The target is a Dam-replacing protein HTH domain-containing protein from Eubacteriales, possibly just one domain of it. The site is largely helical, with acidic, basic and hydrophobic side chains, and extends into loops and a strand.

Target sequence: MSTLNRNTWIEDVFDCLIKIEGAIFSLDDVYQFETHLSKLHPNNRNVKAKIRQQLQFLRDDGKLEFVNDYGTYRKLF

The starting binder is a nanobody: QVQLVESGGGLVQAGGSLRLSCAASGRTDRIIVMGWFRQAPGKERDIVAAISVRGGSTYYADSVKGRFTISRDNAKNTVYLQMNSLKPEDTAVYYCNAISLRGDGDTTDSSWGQGTQVTVSS

Folding the sequences together gives this model.
């Protein structure tokens, strides 16, 4: 039986970003965590859209920047 | 809100080691990530290492992989940076950083220490 997850989306996405090697990463790199994030947040019906939303929040908070319009990001954290 | 106090910096010869500590106090219950940045004279502040508080995942800049280790004391909001095989290019002010969730959980805040100088002589 799975342990219930009490973490927020932004915390869980941030943890995924920490696991990605290198300062530059792609949207597809984060999508590799889709199944993991779905298990942590089983009520969400569109994990990829939520990932994109969280990346925008992190950009707005100064934790990453969008390198281009095609899903490439740089870690600032 | 969150106060960060670094210690452990100093002067060391190339090839040597130092251990930095950063103790967090204040409203630490919302901290999700802690880490270390460094800034050399004339350069921008760059990430060195980060650790996820609850997940324990770690990240290292390529320039320090295999030489530096970040760790966290589970009982306290204290992180360490073990720096081995130090090189002159590691000379910088090292800053502790904590990232906290804001109340609604859709935004984050950063807290910074005052910095500790690390100088590596050749």
């Amino acid at each position: 039986m799975s342990t219930l997850n009490r973490n927020t989306w932004i915390e869980d996405v941030f943890d995924c970003l920490i696991k990605i090697e290198g300062a530059i990463f792609s949207l597809d790199d984060v999508y590799q965590f889709e199944t993991h994030l779905s298990k942590l947040h089983p009520n969400n019906r569109n994990v990829k859209a939520k990932i994109r939303q969280q990346l925008q929040f992190l950009r707005d908070d100064g934790k990453l920047e969008f390198v281009n319009d095609y899903g490439t990001y740089r870690k600032l954290f | 809100q969150v106060q960060l106090v670094e210690s452990g910096g100093g002067l060391v010869q190339a090839g040597g080691s130092l251990r930095l500590s950063c103790a967090a106090s204040g409203r630490t219950d919302r901290i999700i990530v802690m880490g270390w940045f460094r800034q050399a004279p004339g350069k921008e502040r760059d990430i060195v290492a980060a650790i996820s508080v609850r997940g324990g995942s770690t990240y290292y800049a390529d320039s320090v992989k295999g030489r530096f280790t970040i760790s966290r004391d589970n009982a306290k909001n204290t992180v360490y940076l073990q720096m081995n095989s130090l090189k002159p290019e590691d000379t910088a002010v090292y800053y502790c950083n904590a990232i906290s969730l804001r109340g609604d959980g859709d935004t984050t805040d950063s807290s910074w220490g005052q910095g500790t100088q690390v100088t590596v002589s050749s």

Residues are numbered sequentially along each chain, not by an antibody scheme. All structures and outcomes here are computed, and none has been tested experimentally. Each design makes its swaps in the binder of the baseline, the best design so far, and is discarded unless it outperforms it.

What happens with Ser52→Ala in CDR2?

Prediction: The design underperforms in silico. Serine hydrogen-bonds to the target's Asp15, whereas alanine only grazes Asp15 and Ile18. Losing the hydroxyl probably costs more than new contacts elsewhere repay.

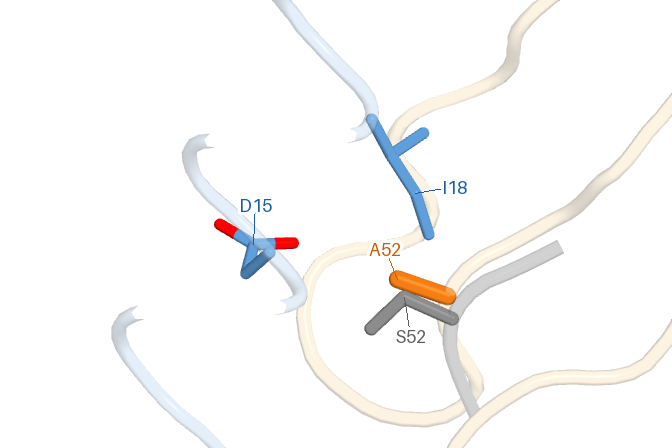
Ser52→Ala beside Asp15 and Ile18, with the old side chain gray, the new one orange and target residues blue. Here and below, any dashes link polar atoms that lie close in one sampled model; the text counts only contacts that most of the models share.

How does Ile99→Met in CDR3 fare?

Prediction: In silico, it underperforms. Both side chains rest against the target's Phe14 and Lys63, so the local contacts do not explain the drop. Elsewhere, binder Ser57 loses target Asp15 and Lys19, and binder Asp62 approaches the like-charged target Glu21, which may contribute.

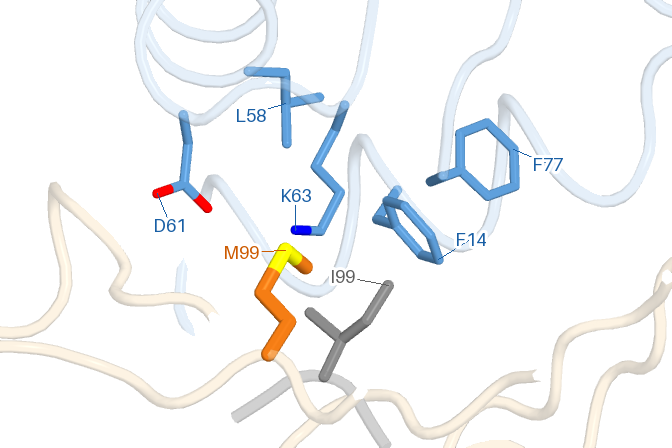
Ile99→Met near target Phe14, Lys63 and Phe77.

What about Ile32→Phe in CDR1 together with Ser57→Trp in CDR2?

Prediction: The pair underperforms badly in silico. In the baseline, Ile32 lies against target Glu11, while Ser57 hydrogen-bonds to Asp15 and touches Lys19. With both aromatics, no reliable binding arrangement emerges, and neither swap can be blamed individually.

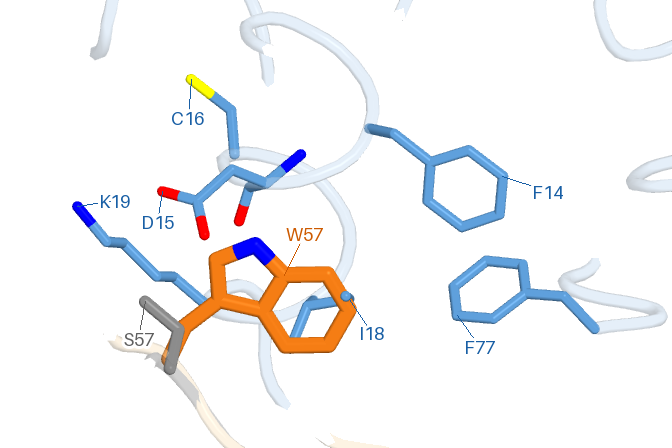
Ser57→Trp laid onto the earlier design's pose, near target Asp15, Ile18 and Lys19.

What does Leu101→His do in CDR3?

Prediction: It underperforms in silico by a wide margin. Leucine only brushes the target's Thr8, Ile10 and Glu11, yet with histidine the binder's placement becomes uncertain. A polar ring may suit this spot less than an aliphatic chain.

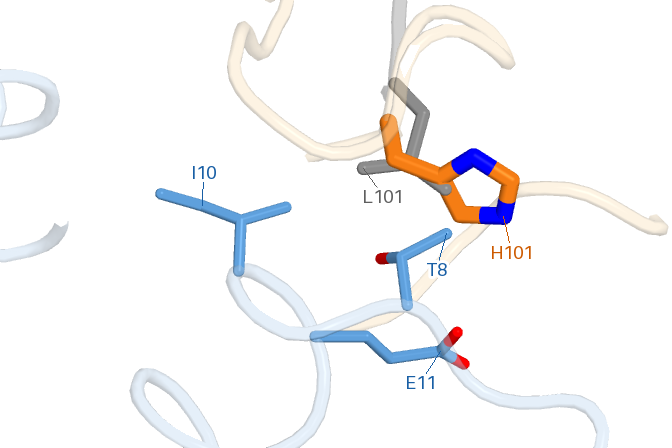
Leu101→His near target Thr8, Ile10 and Glu11.

Suppose CDR2 takes Arg54→Lys. What follows?

Prediction: The baseline outperforms this design in silico. Arginine forms a salt bridge with target Glu11, while lysine leans against Asn7 instead. Binder Ser110 also loses its hydrogen bond to target Lys63. Charge alone seems insufficient, perhaps because arginine has more reach and a broader bonding group.

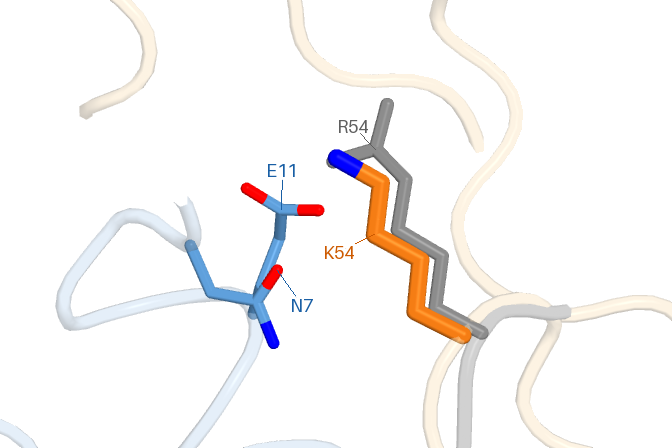
Arg54→Lys with target Asn7 and Glu11.

And Ile32→Trp in CDR1?

Prediction: This design underperforms severely in silico. Isoleucine's contact with target Glu11 gives way to a complex that cannot be modelled with confidence. The position may need a particular shape that the large indole ring lacks.

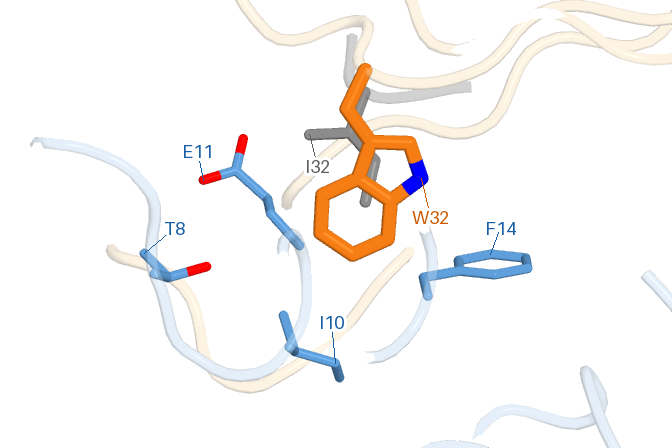
Ile32→Trp near target Glu11 and Phe14.

Where does Thr107→Val in CDR3 lead?

Prediction: It underperforms in silico. Threonine sits against target Asp61, which the similarly sized valine hardly reaches. A methyl is plausibly a poorer neighbor for a carboxylate than a hydroxyl is. Binder Asp62 also nears target Glu21 again.

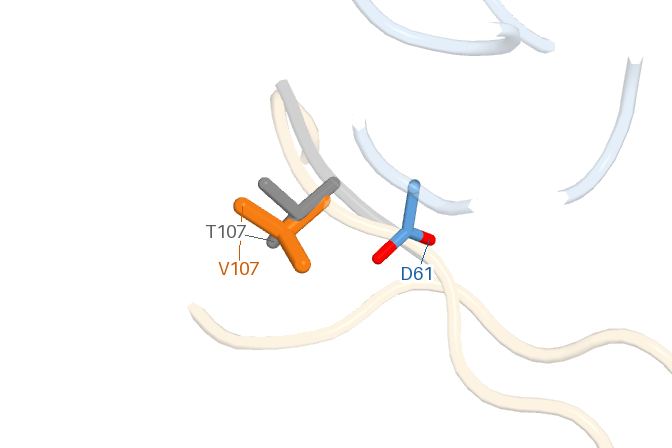
Thr107→Val beside target Asp61.

What comes of combining Ser52→Thr in CDR2 with Leu101→Ile in CDR3?

Prediction: The pair outperforms in silico and becomes the baseline. Thr52 keeps the hydrogen bond to target Asp15 and adds close contact with Asp15 and Ile18. Ile101 settles against Thr8, Ile10 and Glu11, which leucine only skimmed. Snugger packing seems to outweigh losses that include binder Arg54's bridge to Glu11 and binder Ser57's bond to Asp15, though the credit cannot be divided between the swaps.

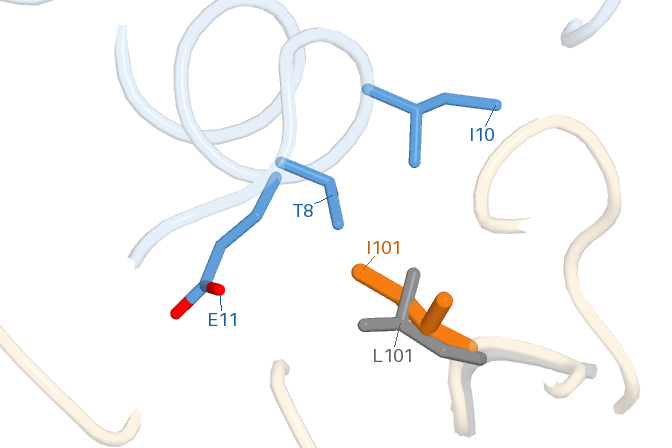
Leu101→Ile with target Thr8, Ile10 and Glu11.

How does Thr52→Ala in CDR2 compare?

Prediction: It underperforms heavily in silico. Alanine gives up both the hydrogen bond to target Asp15 and the close fit against Asp15 and Ile18. As with the earlier serine swap, a small side chain with a hydroxyl appears to serve better.

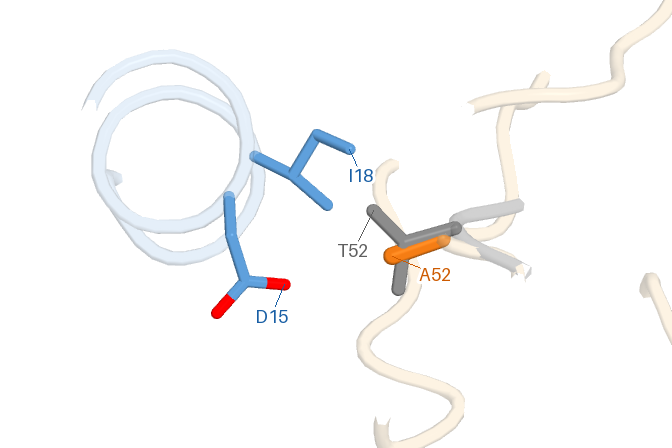
Thr52→Ala beside target Asp15 and Ile18.

What is the effect of Ile32→Thr in CDR1?

Prediction: In silico, it underperforms sharply. Isoleucine in this baseline contacts target Glu11 and Phe14, but threonine leaves the binder without a dependable placement. Since a smaller polar residue fares poorly, as tryptophan does, both size and hydrophobicity probably matter.

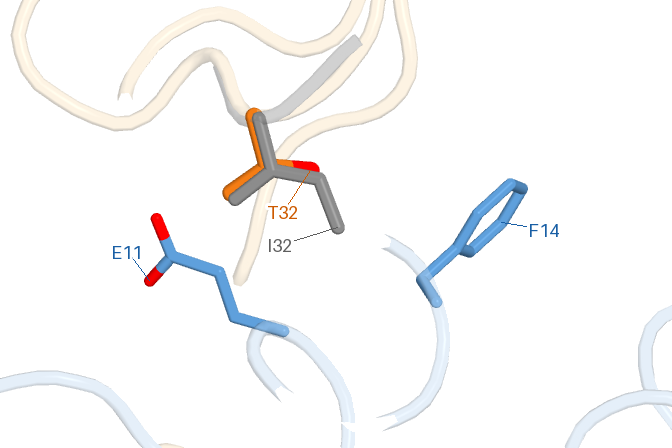
Ile32→Thr laid onto the earlier design's pose, near target Glu11 and Phe14.

What does Thr107→Arg bring to CDR3?

Prediction: This design outperforms in silico and is carried forward. Threonine now has only glancing contact with target Ile10 and Asp61. Arginine lies along Phe57 and Asp61 and forms a salt bridge with the latter, so a long, positive side chain seems to suit this aromatic and acidic patch. Binder Tyr59 also gains contact with target Phe77.

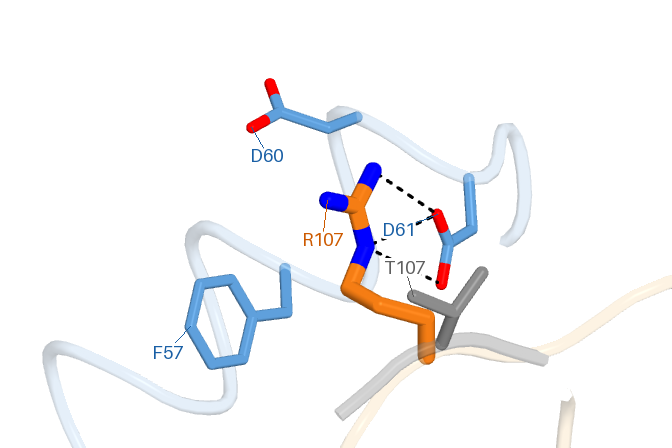
Thr107→Arg with target Phe57, Asp60 and Asp61.

What if CDR3 receives both Arg107→Ser and Ser110→Asp?

Prediction: Together they underperform greatly in silico. Ser107 loses arginine's contact with target Phe57 and its bridge to Asp61. Asp110 trades a hydrogen bond to target Lys63 for a salt bridge, while binder Phe37 and Tyr59 shed contacts. The new charge pair apparently does not compensate, but either swap could be responsible.

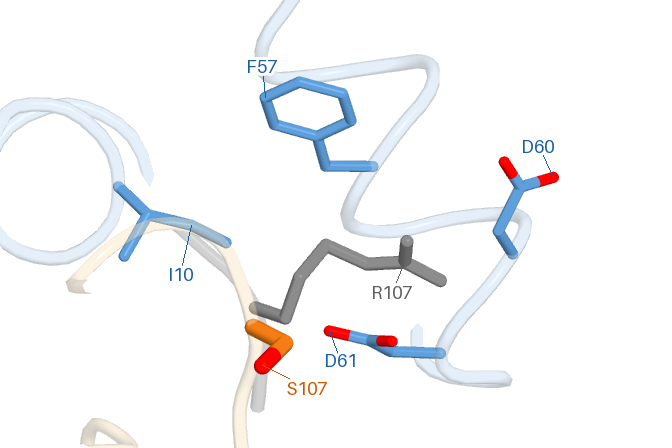
Arg107→Ser near target Phe57, Asp60 and Asp61.

How does Gly55→Asp in CDR2 turn out?

Prediction: It outperforms in silico, giving a new baseline. Glycine has no lasting target contact, whereas aspartate bridges to target Lys19, although it also sits near the like-charged Asp15. Neighboring binder Arg54 gains salt bridges to target Asp12 and Asp15. This network probably outweighs the repulsion and the packing lost at binder Phe37, Ile47 and Thr52.

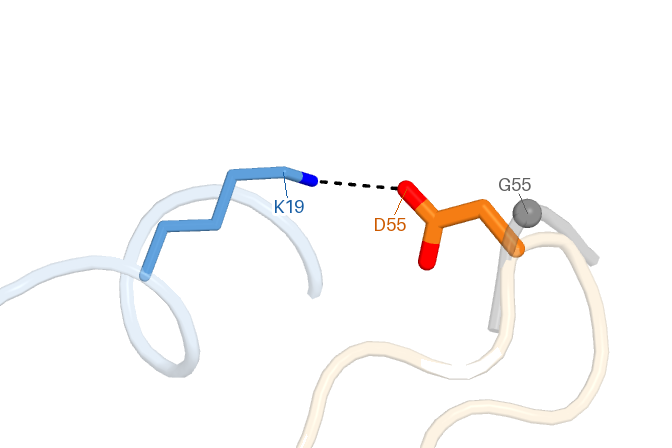
Gly55→Asp with target Lys19.

What happens with Arg107→Thr in CDR3?

Prediction: The reversal underperforms in silico. Threonine scarcely meets target Ile10 and Asp61, and arginine's salt bridge and Phe57 contact disappear. Despite some packing gained elsewhere, the result supports a real contribution from arginine in the model.

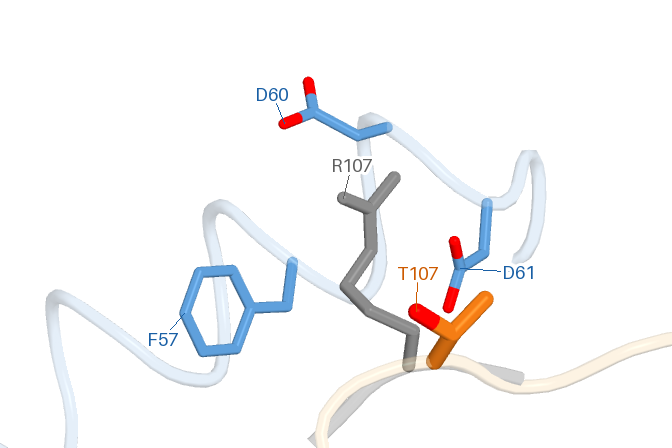
Arg107→Thr near target Phe57, Asp60 and Asp61.

And Arg107→Phe at the same position?

Prediction: The baseline far outperforms it in silico. Phenylalanine neither keeps the contact with target Phe57 nor can form a salt bridge with Asp61, which it only grazes. Binder Ile32 also loses target Phe14. Bulk appears to be no substitute for a flexible, positive chain.

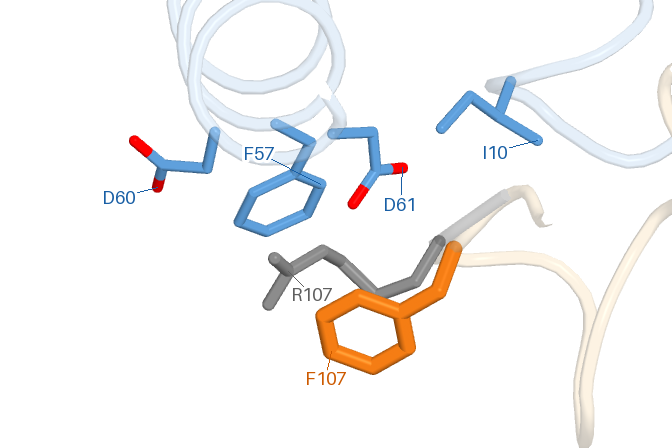
Arg107→Phe near target Ile10, Phe57 and Asp61.

What does Ser110→Glu do in CDR3?

Prediction: It underperforms in silico by a large margin. Serine's hydrogen bond to target Lys63 becomes a salt bridge with added packing, which looks favorable and does not explain the drop. Binder Arg54 does lose a bridge to target Glu11, so the cost may lie elsewhere in the interface.

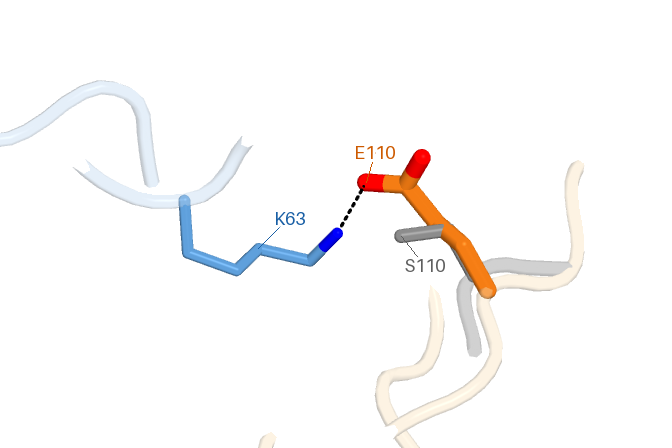
Ser110→Glu beside target Lys63.

The best design overall carries Ser52→Thr, Gly55→Asp, Leu101→Ile and Thr107→Arg. It far outperforms the starting nanobody in silico, and its interface is predicted with confidence.

Final sequence: QVQLVESGGGLVQAGGSLRLSCAASGRTDRIIVMGWFRQAPGKERDIVAAITVRDGSTYYADSVKGRFTISRDNAKNTVYLQMNSLKPEDTAVYYCNAISIRGDGDRTDSSWGQGTQVTVSS

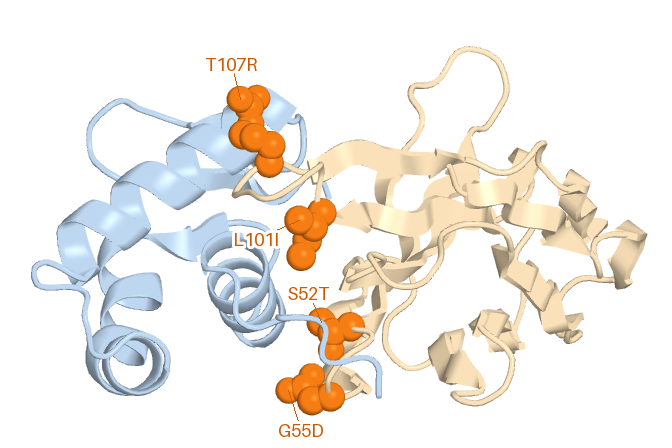
The whole final complex, with the target pale blue, the binder pale orange and side chains that differ from the start as orange spheres.

So what does this target want from a binder? The predictions favor branched aliphatic side chains at binder positions 32, 99 and 101, where isoleucines cover target Glu11, Phe14, Lys63 and Thr8. They favor a small hydroxyl-bearing residue at 52, with threonine resting against target Ile18. Binder Val33, Phe37 and Tyr59, never varied, add contacts with target Phe14, Phe77 and Ile18 respectively.

Around this packing, the predictions favor well-placed charges: binder Arg54 facing target Glu11, Asp12 and Asp15, binder Asp55 facing Lys19, and binder Arg107 reaching Phe57 and Asp61. Binder Thr108 and Ser110 supply hydrogen bonds to target Asp61 and Lys63.

The predictions disfavor tryptophan or threonine at 32, alanine at 52, lysine at 54, methionine at 99, histidine at 101 and the uncharged residues tried at 107. Designs with an acid at 110 also fare poorly, so an added salt bridge is worth judging by what happens across the whole modelled interface.